# Antibody Fv variants against an SCP2 domain-containing protein

The target was an SCP2 domain-containing protein: MIMIEILSKFVQALEHQAHVLPLIRKTDLQLHLEVNDQTAVLVFHNGEIFIKPDAVNQLTRFKISGTKDSFKLLLEGKEKLRKLERTGRLEVIAPLRTTLLLESIFYLTRPDDYLEKII

The starting Fv, numbered sequentially along its heavy (H:) and light (L:) chains, was: VH: QVQLVQSGAEVKKPGSSVKVSCKASGYTFTDYAISWVRQAPGQGLEYLGYIFPSSGGANYNDKFKGRVTITADKSTSTAYMELSSLRSEDTAVYYCARIADLSDPFDLLVWGQGTMVTVSS VL: DVVMTQSPLSLPVTLGQPASISCRSSQSVLTAFGSNQLYWFQQRPGQSPRRLIYKASNRDSGVPDRFSGSGSGTDFTLKISRVEAEDVGVYYCMQGYTPLPTFGQGTKLEIK

This is the structural model for those sequences.
């Protein structure tokens, strides 16, 4: 499962993106990302972002689940979260306001330079 | 407790290859990246590359691209670094190191004991 | 490549006196989120490197409070307020800002 690698590269790229910082500063939540039998937690707190490799234990209010290919599209900024949800490529468990905030963060992050160089 | 234990010292001839192992314990091996760093005698630290054991995805310093291969075996919780086409200037202590957390793959917290590789004719 | 330049490269110090090591990067290592991707490592004779300071100023657990890190952007400093015999070794800065991390040359701290 390559979810943790992709997520780590996304967070690394995100921290170089000044235009996303205002959204990050206003975000305080834990987002569970589930691909097959693997889960990672993306934490937004006090203007910081970090990854917990936390397991399947579910005490979360916010979750995105789906296929590896759909998460790759999301985290590379290739496709909007709500479109992936509408087309059944991702399942989103969150209030609409939270889903729209996450969509903005994921879509405005432009990791191409960093992800391409790392890969 | 988190621990990285490396394979023993090796003496190699120019043009050959070396493969150094790094066995991890005290944590879930697939949860953290492993980096490789080397140090020539009397010299500073030089970064080689890293691997995410969960995916097998590896990233390399361009200086060593084509000569270094970093792999991981999930079943044995062991990372490997292989350096080919050895030269005398590859004589160094090779370290593996684990990151502190996934959000910073270069925040090297736990280090192995090092493996001396000597390349001499 | 980001070049990390340490000074001095050799630092003889009298026991109990302060020591200061400079690290300069050829470009800023401050992220847009205000995080300095700068790390200090200590390598005692015959040992593996040990992390002392992460993110420029955060002291690792078990590191004595006589060690402190400061600076931002391109200019960073590691200070030891009162050098002890156990502080002998080589100190390295490293940047983790670019996809390719780089180390400084090292500063060898010795007791006079």
């Amino acid at each position: 499962m390559i979810m943790i690698e992709i997520l780590s590269k996304f967070v690394q790229a995100l921290e170089h993106q000044a235009h996303v910082l205002p959204l990050i500063r206003k975000t305080d939540l834990q987002l569970h990302l589930e691909v097959n039998d693997q889960t990672a937690v993306l934490v937004f707190h006090n203007g910081e972002i970090f990854i917990k490799p936390d397991a399947v234990n579910q005490l979360t209010r916010f979750k995105i689940s789906g296929t590896k290919d759909s998460f790759k599209l999301l985290l590379e900024g290739k496709e909007k979260l709500r479109k992936l949800e509408r087309t059944g490529r991702l399942e989103v468990i969150a209030p609409l306001r939270t889903t729209l905030l996450l969509e903005s963060i994921f879509y405005l992050t432009r990791p191409d330079d960093y992800l391409e160089k790392i890969i | 407790q988190v621990q990285l234990v490396q394979s023993g010292a090796e003496v190699k001839k120019p043009g050959s290859s070396v493969k150094v192992s790094c066995k991890a314990s005290g944590y879930t091996f697939t949860d953290y990246a492993i980096s490789w760093v080397r140090q020539a005698p009397g010299q500073g630290l030089e970064y080689l590359g890293y691997i995410f054991p969960s995916s097998g995805g590896a990233n390399y310093n361009d200086k060593f691209k084509g000569r270094v291969t970093i792999t991981a075996d999930k079943s044995t919780s062991t990372a490997y670094m292989e350096l080919s086409s050895l030269r005398s200037e590859d004589t160094a202590v090779y370290y593996c190191a684990r990151i502190a957390d996934l959000s910073d793959p270069f925040d090297l917290l736990v280090w192995g004991q090092g493996t001396m590789v000597t390349v001499s004719s | 490549d980001v070049v990390m330049t340490q000074s001095p490269l050799s630092l003889p110090v009298t026991l109990g006196q302060p020591a200061s090591i400079s690290c300069r990067s050829s470009q800023s290592v401050l992220t847009a989120f205000g995080s300095n991707q700068l790390y200090w490592f200590q390598q005692r004779p015959g040992q593996s490197p040990r992390r002392l300071i992460y993110k420029a100023s955060n002291r690792d657990s078990g590191v004595p409070d006589r060690f402190s890190g400061s600076g931002s952007g391109t200019d960073f400093t590691l200070k030891i307020s009162r050098v002890e015999a156990e502080d002998v070794g080589v100190y390295y800065c490293m940047q983790g800002y670019t996809p390719l991390p780089t180390f400084g040359q090292g500063t060898k701290l010795e007791i006079k």

All structures and binding effects were computed rather than measured, and may be mistaken.

## 1. H:L102->P

In CDR-H3, H:L102 lay against target I4, I51 and P53, and its backbone hydrogen-bonded to S8. With H:L102->P, predicted affinity improved over the starting design, and the variant became the reference, the best design so far and the basis for further edits.

Proline kept the same contacts, while H:F52 gained target I4 and L:F33 lost target I49. Its ring restricts the backbone and may have steadied the loop against this nonpolar patch.

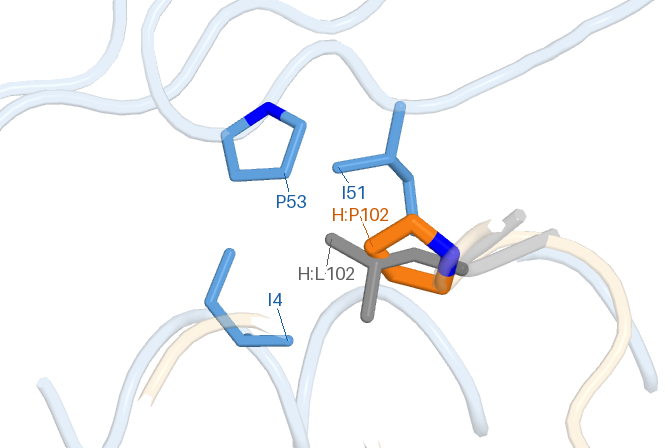
H:L102->P beside target I4, I51 and P53, with the old side chain gray, the new one orange and target residues blue. Each close-up shows one of several predicted models, with close polar atoms joined by dashes; only those that persist from model to model count as bonds in the text.

## 2. H:F52->M

The ring of H:F52, in CDR-H2, rested on I4, E5 and S8 of a target helix. After H:F52->M, the binder was predicted to hold the target far more loosely than the reference did.

The variant could not be placed reliably, so its contacts were unknown. A flexible methionine probably substituted poorly for a broad, rigid ring, and phenylalanine was retained.

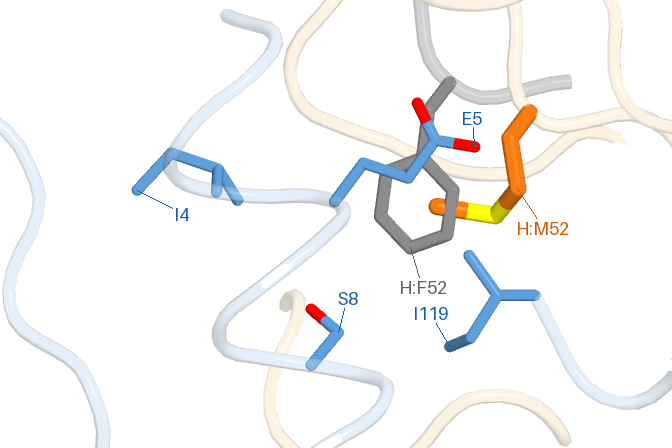
H:F52->M with target I4, E5, S8 and I119.

## 3. H:D31->I

H:D31, in CDR-H1, touched P53 in a target loop. For the H:D31->I variant, computed affinity held steady.

Isoleucine met the same proline, suggesting that this contact did not depend on a negative charge. The edit was not carried forward.

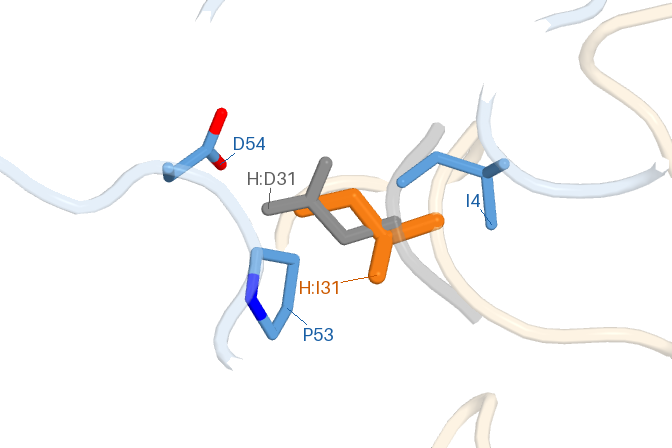
H:D31->I near target I4, P53 and D54.

## 4. H:F52->T

This step put a small, polar threonine in place of the CDR-H2 phenylalanine that covered target I4, E5 and S8. The H:F52->T variant showed greatly reduced binding in the prediction and was set aside.

No dependable arrangement of the complex emerged. Threonine was presumably too short to cover the helical surface as the ring had.

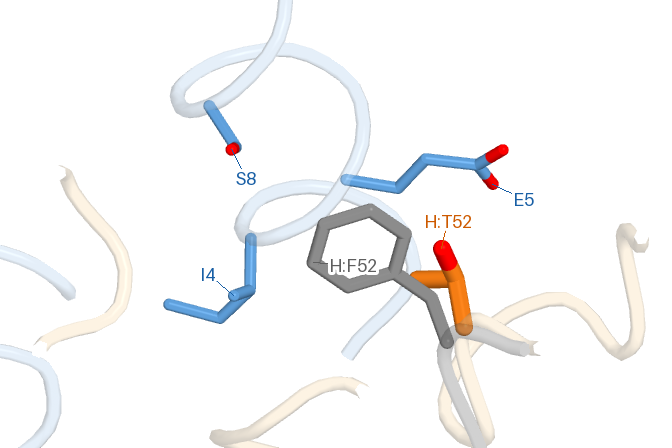
H:F52->T laid onto the earlier design's pose, with target I4, E5 and S8.

## 5. H:G57->F

H:G57, also in CDR-H2, only grazed target E5. With H:G57->F, predicted affinity declined steeply from the reference, and glycine stayed.

The modelled complex was too uncertain to interpret. The ring may have been hard to accommodate, or the loop may have needed a backbone shape that glycine adopts most easily.

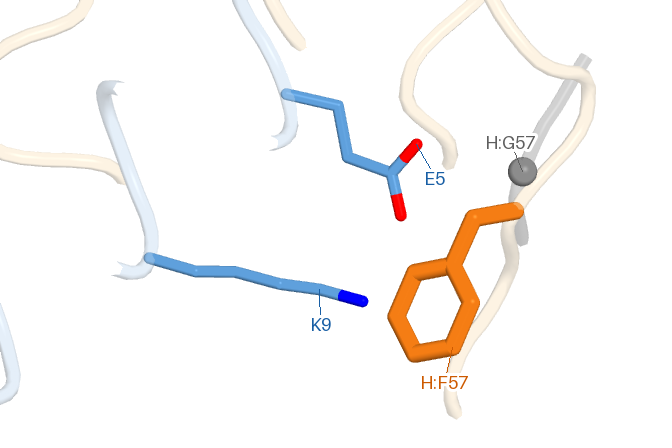
H:G57->F with target E5 and K9.

## 6. H:P105->I

H:P105, in CDR-H3, sat against target Q12. After H:P105->I, the binder was expected to grip the target more tightly, and this variant became the reference.

Isoleucine touched both S8 and Q12 of the target and formed a backbone hydrogen bond to Q12. Meanwhile, H:F52 exchanged target I4 for K9, and L:P99 picked up target Y114. The gain plausibly came from a branched side chain spanning neighboring helical turns, together with a backbone NH, which proline lacks.

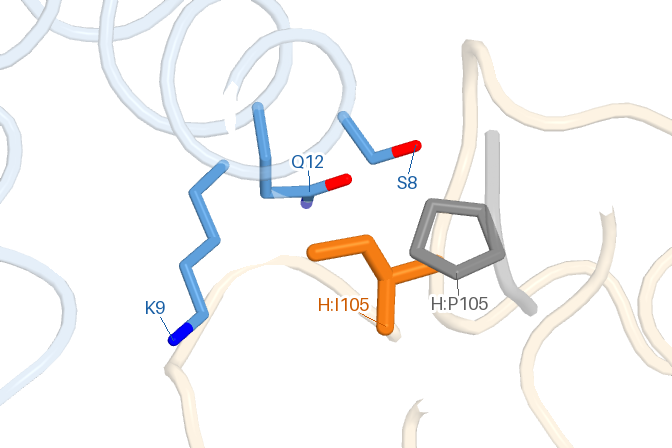
H:P105->I alongside target S8, K9 and Q12.

## 7. H:Y50->N

H:Y50, in CDR-H2, made only marginal contact with target I118. For the H:Y50->N variant, modelled affinity improved, and the edit joined the reference.

Asparagine had no persistent contact with the target, and H:F52 lost target K9, so the contacts did not explain the gain. Removing a bulky ring may have relieved crowding.

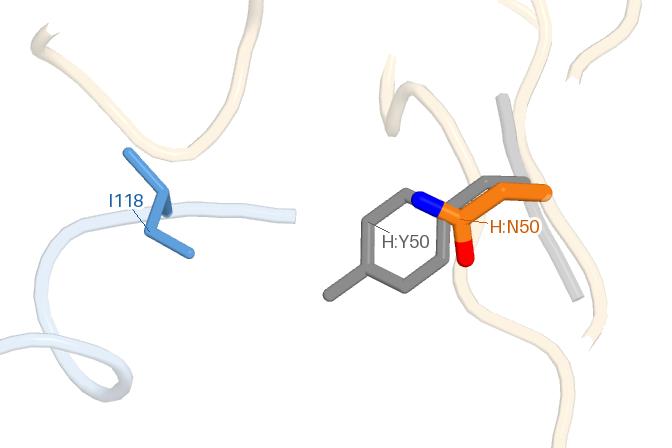
H:Y50->N with target I118.

## 8. H:D31->Y

In the updated reference, H:D31 of CDR-H1 lightly brushed target I4 and P53. The H:D31->Y variant showed essentially unchanged predicted binding and was not adopted.

Tyrosine settled on target P53, and H:F52 regained target K9. As with isoleucine, extra nonpolar surface here apparently added little.

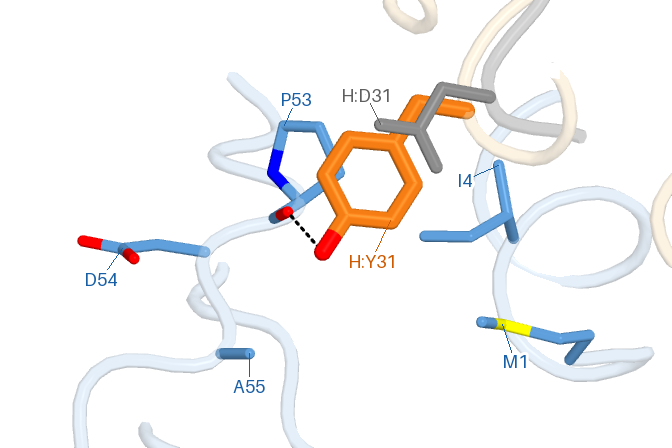
H:D31->Y with target M1, I4, P53, D54 and A55.

## 9. L:P99->K

L:P99, in CDR-L3, nestled against Y114, L115 and I118 near the end of the target chain. With L:P99->K, computed affinity fell below that of the reference, so proline remained.

Lysine found no lasting partner, although H:F52 gained target K9 and H:S54 gained target M1. A flexible, charged side chain was probably a poor match for the hydrophobic cluster that the compact proline had covered.

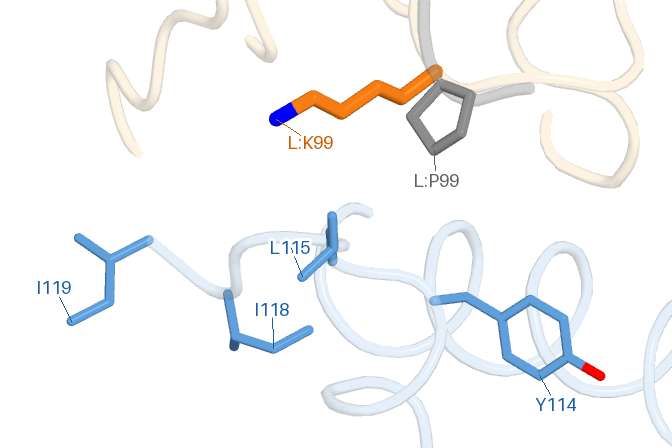
L:P99->K with target Y114, L115, I118 and I119.

## 10. H:P102->L

This step restored leucine in CDR-H3, where H:P102 touched target I4 and I51 and made a backbone hydrogen bond to S8. After H:P102->L, the binder was predicted to hold on more loosely than the reference did, and proline was kept.

Leucine preserved those contacts, but H:I105 no longer lay against target S8 and K9. This supported the inference from step 1 that proline helped by shaping the loop.

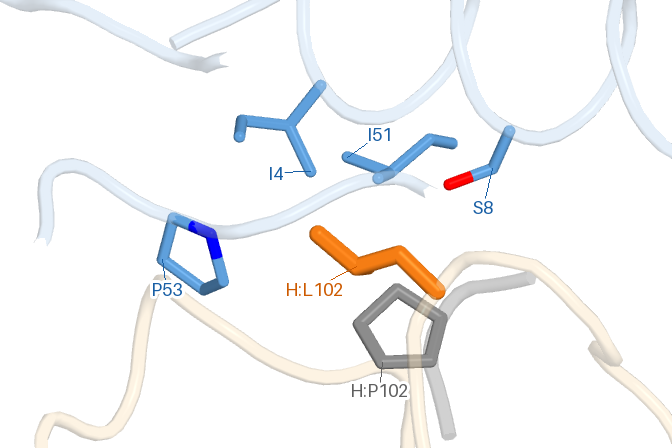
H:P102->L with target I4, S8, I51 and P53.

## 11. H:G57->Y

Tyrosine replaced the CDR-H2 glycine that lay just within reach of target E5. For the H:G57->Y variant, predicted affinity declined, leaving the reference in place.

The ring contacted target E5 and K9, while H:I105 lost its contact with K9. As with phenylalanine, added bulk or lost backbone freedom seemed to cost more than an aromatic ring could return.

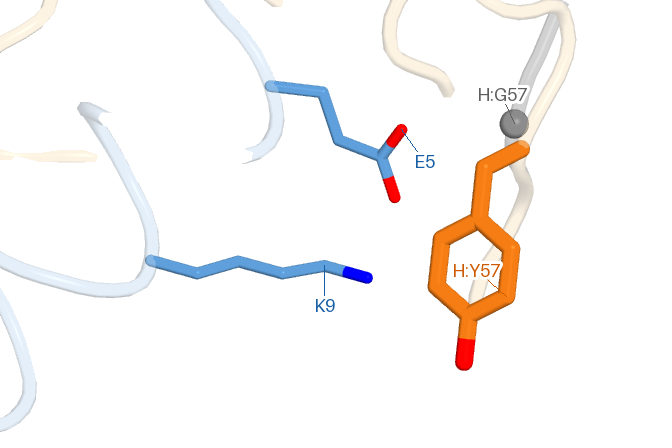
H:G57->Y beside target E5 and K9.

## 12. H:N59->P

H:N59, in CDR-H2, had a glancing contact with target K9. The H:N59->P variant showed reduced computed binding and was dropped.

Proline skimmed target I119 instead, and H:D31 gained contact with target P53. These small shifts did not account for the loss, which may have reflected proline straining the local backbone.

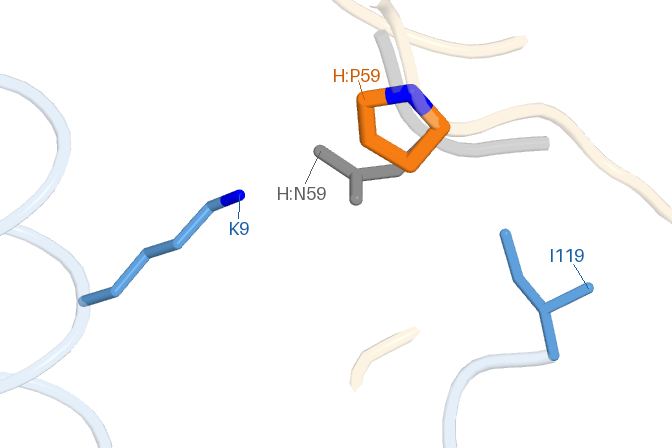
H:N59->P with target K9 and I119.

## 13. H:F52->M

Methionine was tried again in CDR-H2, now in a reference where H:F52 rested on target E5 and S8. With H:F52->M, predicted affinity declined from the reference, though less sharply than in step 2, and phenylalanine stayed.

Methionine kept target E5 and reached I118 and I119, but left S8. Elsewhere, H:D31 gained target I4, and H:S54 hydrogen-bonded to the backbone of target I2. However, H:I105 lost its packing against target S8 and K9 and its backbone hydrogen bond to Q12. The aromatic ring may therefore have helped seat CDR-H3 on the helix.

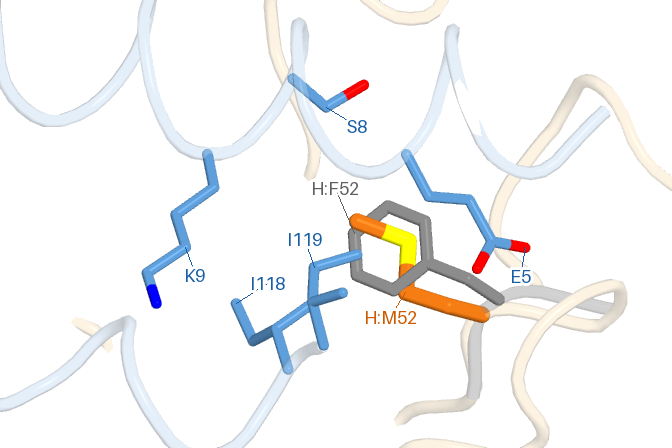
H:F52->M with target E5, S8, K9, I118 and I119.

## 14. H:D31->N

This edit removed the charge from H:D31, the CDR-H1 residue at the fringe of target I4 and P53. After H:D31->N, the binder was expected to hold the target about as tightly as the reference did, and aspartate remained.

Asparagine touched target P53, and both it and H:T28 hydrogen-bonded to target D54. Such bonds may have done little more than replace bonds to water.

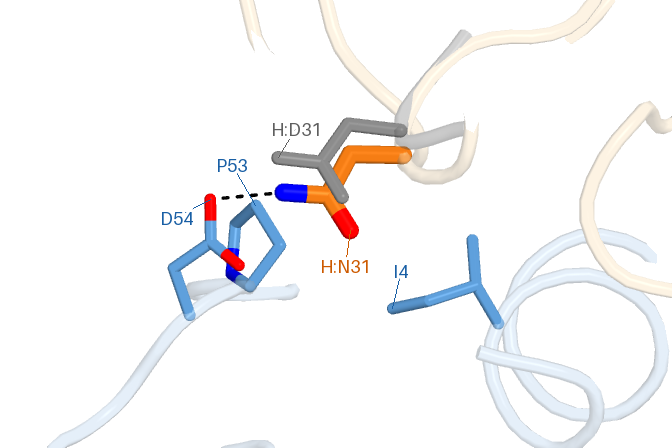
H:D31->N near target I4, P53 and D54.

## 15. H:N59->E

Glutamate introduced a negative charge in CDR-H2, where H:N59 had scarcely reached target K9. For the H:N59->E variant, modelled affinity stayed about level, and the reference stood.

Glutamate formed a salt bridge with target K9 but also approached the negatively charged target E5. Attraction and repulsion probably offset each other.

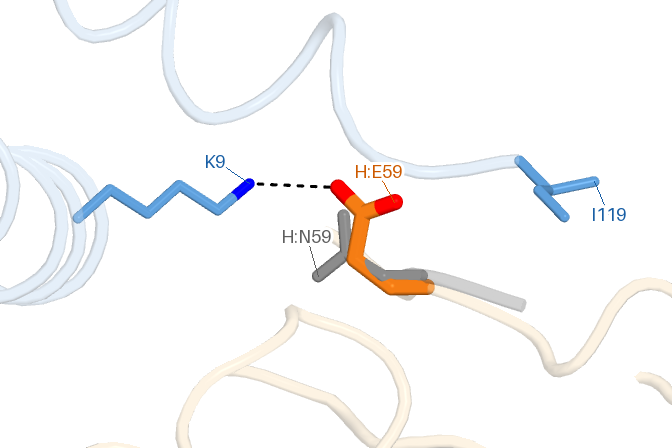
H:N59->E with target K9 and I119.

## The final design and what the predictions favored

The best design was the reference established in step 7, carrying H:Y50->N + H:L102->P + H:P105->I: VH: QVQLVQSGAEVKKPGSSVKVSCKASGYTFTDYAISWVRQAPGQGLEYLGNIFPSSGGANYNDKFKGRVTITADKSTSTAYMELSSLRSEDTAVYYCARIADPSDIFDLLVWGQGTMVTVSS VL: DVVMTQSPLSLPVTLGQPASISCRSSQSVLTAFGSNQLYWFQQRPGQSPRRLIYKASNRDSGVPDRFSGSGSGTDFTLKISRVEAEDVGVYYCMQGYTPLPTFGQGTKLEIK

Its predicted binding was far better than that of the start, although its interface was modelled with only moderate confidence.

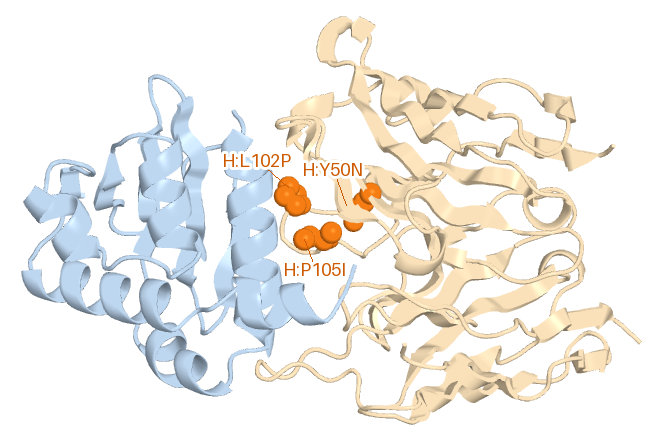
The whole final complex, with the target pale blue, the binder pale orange and the side chains that differ from the start as orange spheres.

The predictions favored a heavy chain fitted closely to the target's N-terminal helix. This called for the aromatic H:F52 over target E5 and S8, the rigid H:P102 against I4 and the strand residue I51, and the branched, nonpolar H:I105 across S8, K9 and Q12. Hydrogen bonds from H:S55 to target E5 and from H:S103 to the backbone of target I51 accompanied this packing, as did H:F106 on target Q12, but these positions were never varied.

In the light chain, the compact, nonpolar L:P99 was preferred to lysine against target Y114, L115 and I118. L:T31, L:A32 and L:F33 gathered around target E15, and L:Y97 engaged target H16, again without alternatives being tested.

At the margins, the predictions favored the smaller asparagine over tyrosine at H:50 and glycine over aromatic rings at H:57, while H:31 tolerated every replacement tried. They argued against methionine or threonine at H:52 and proline at H:59, and offered no reward for a salt bridge to target K9 that also brought a negative charge close to target E5.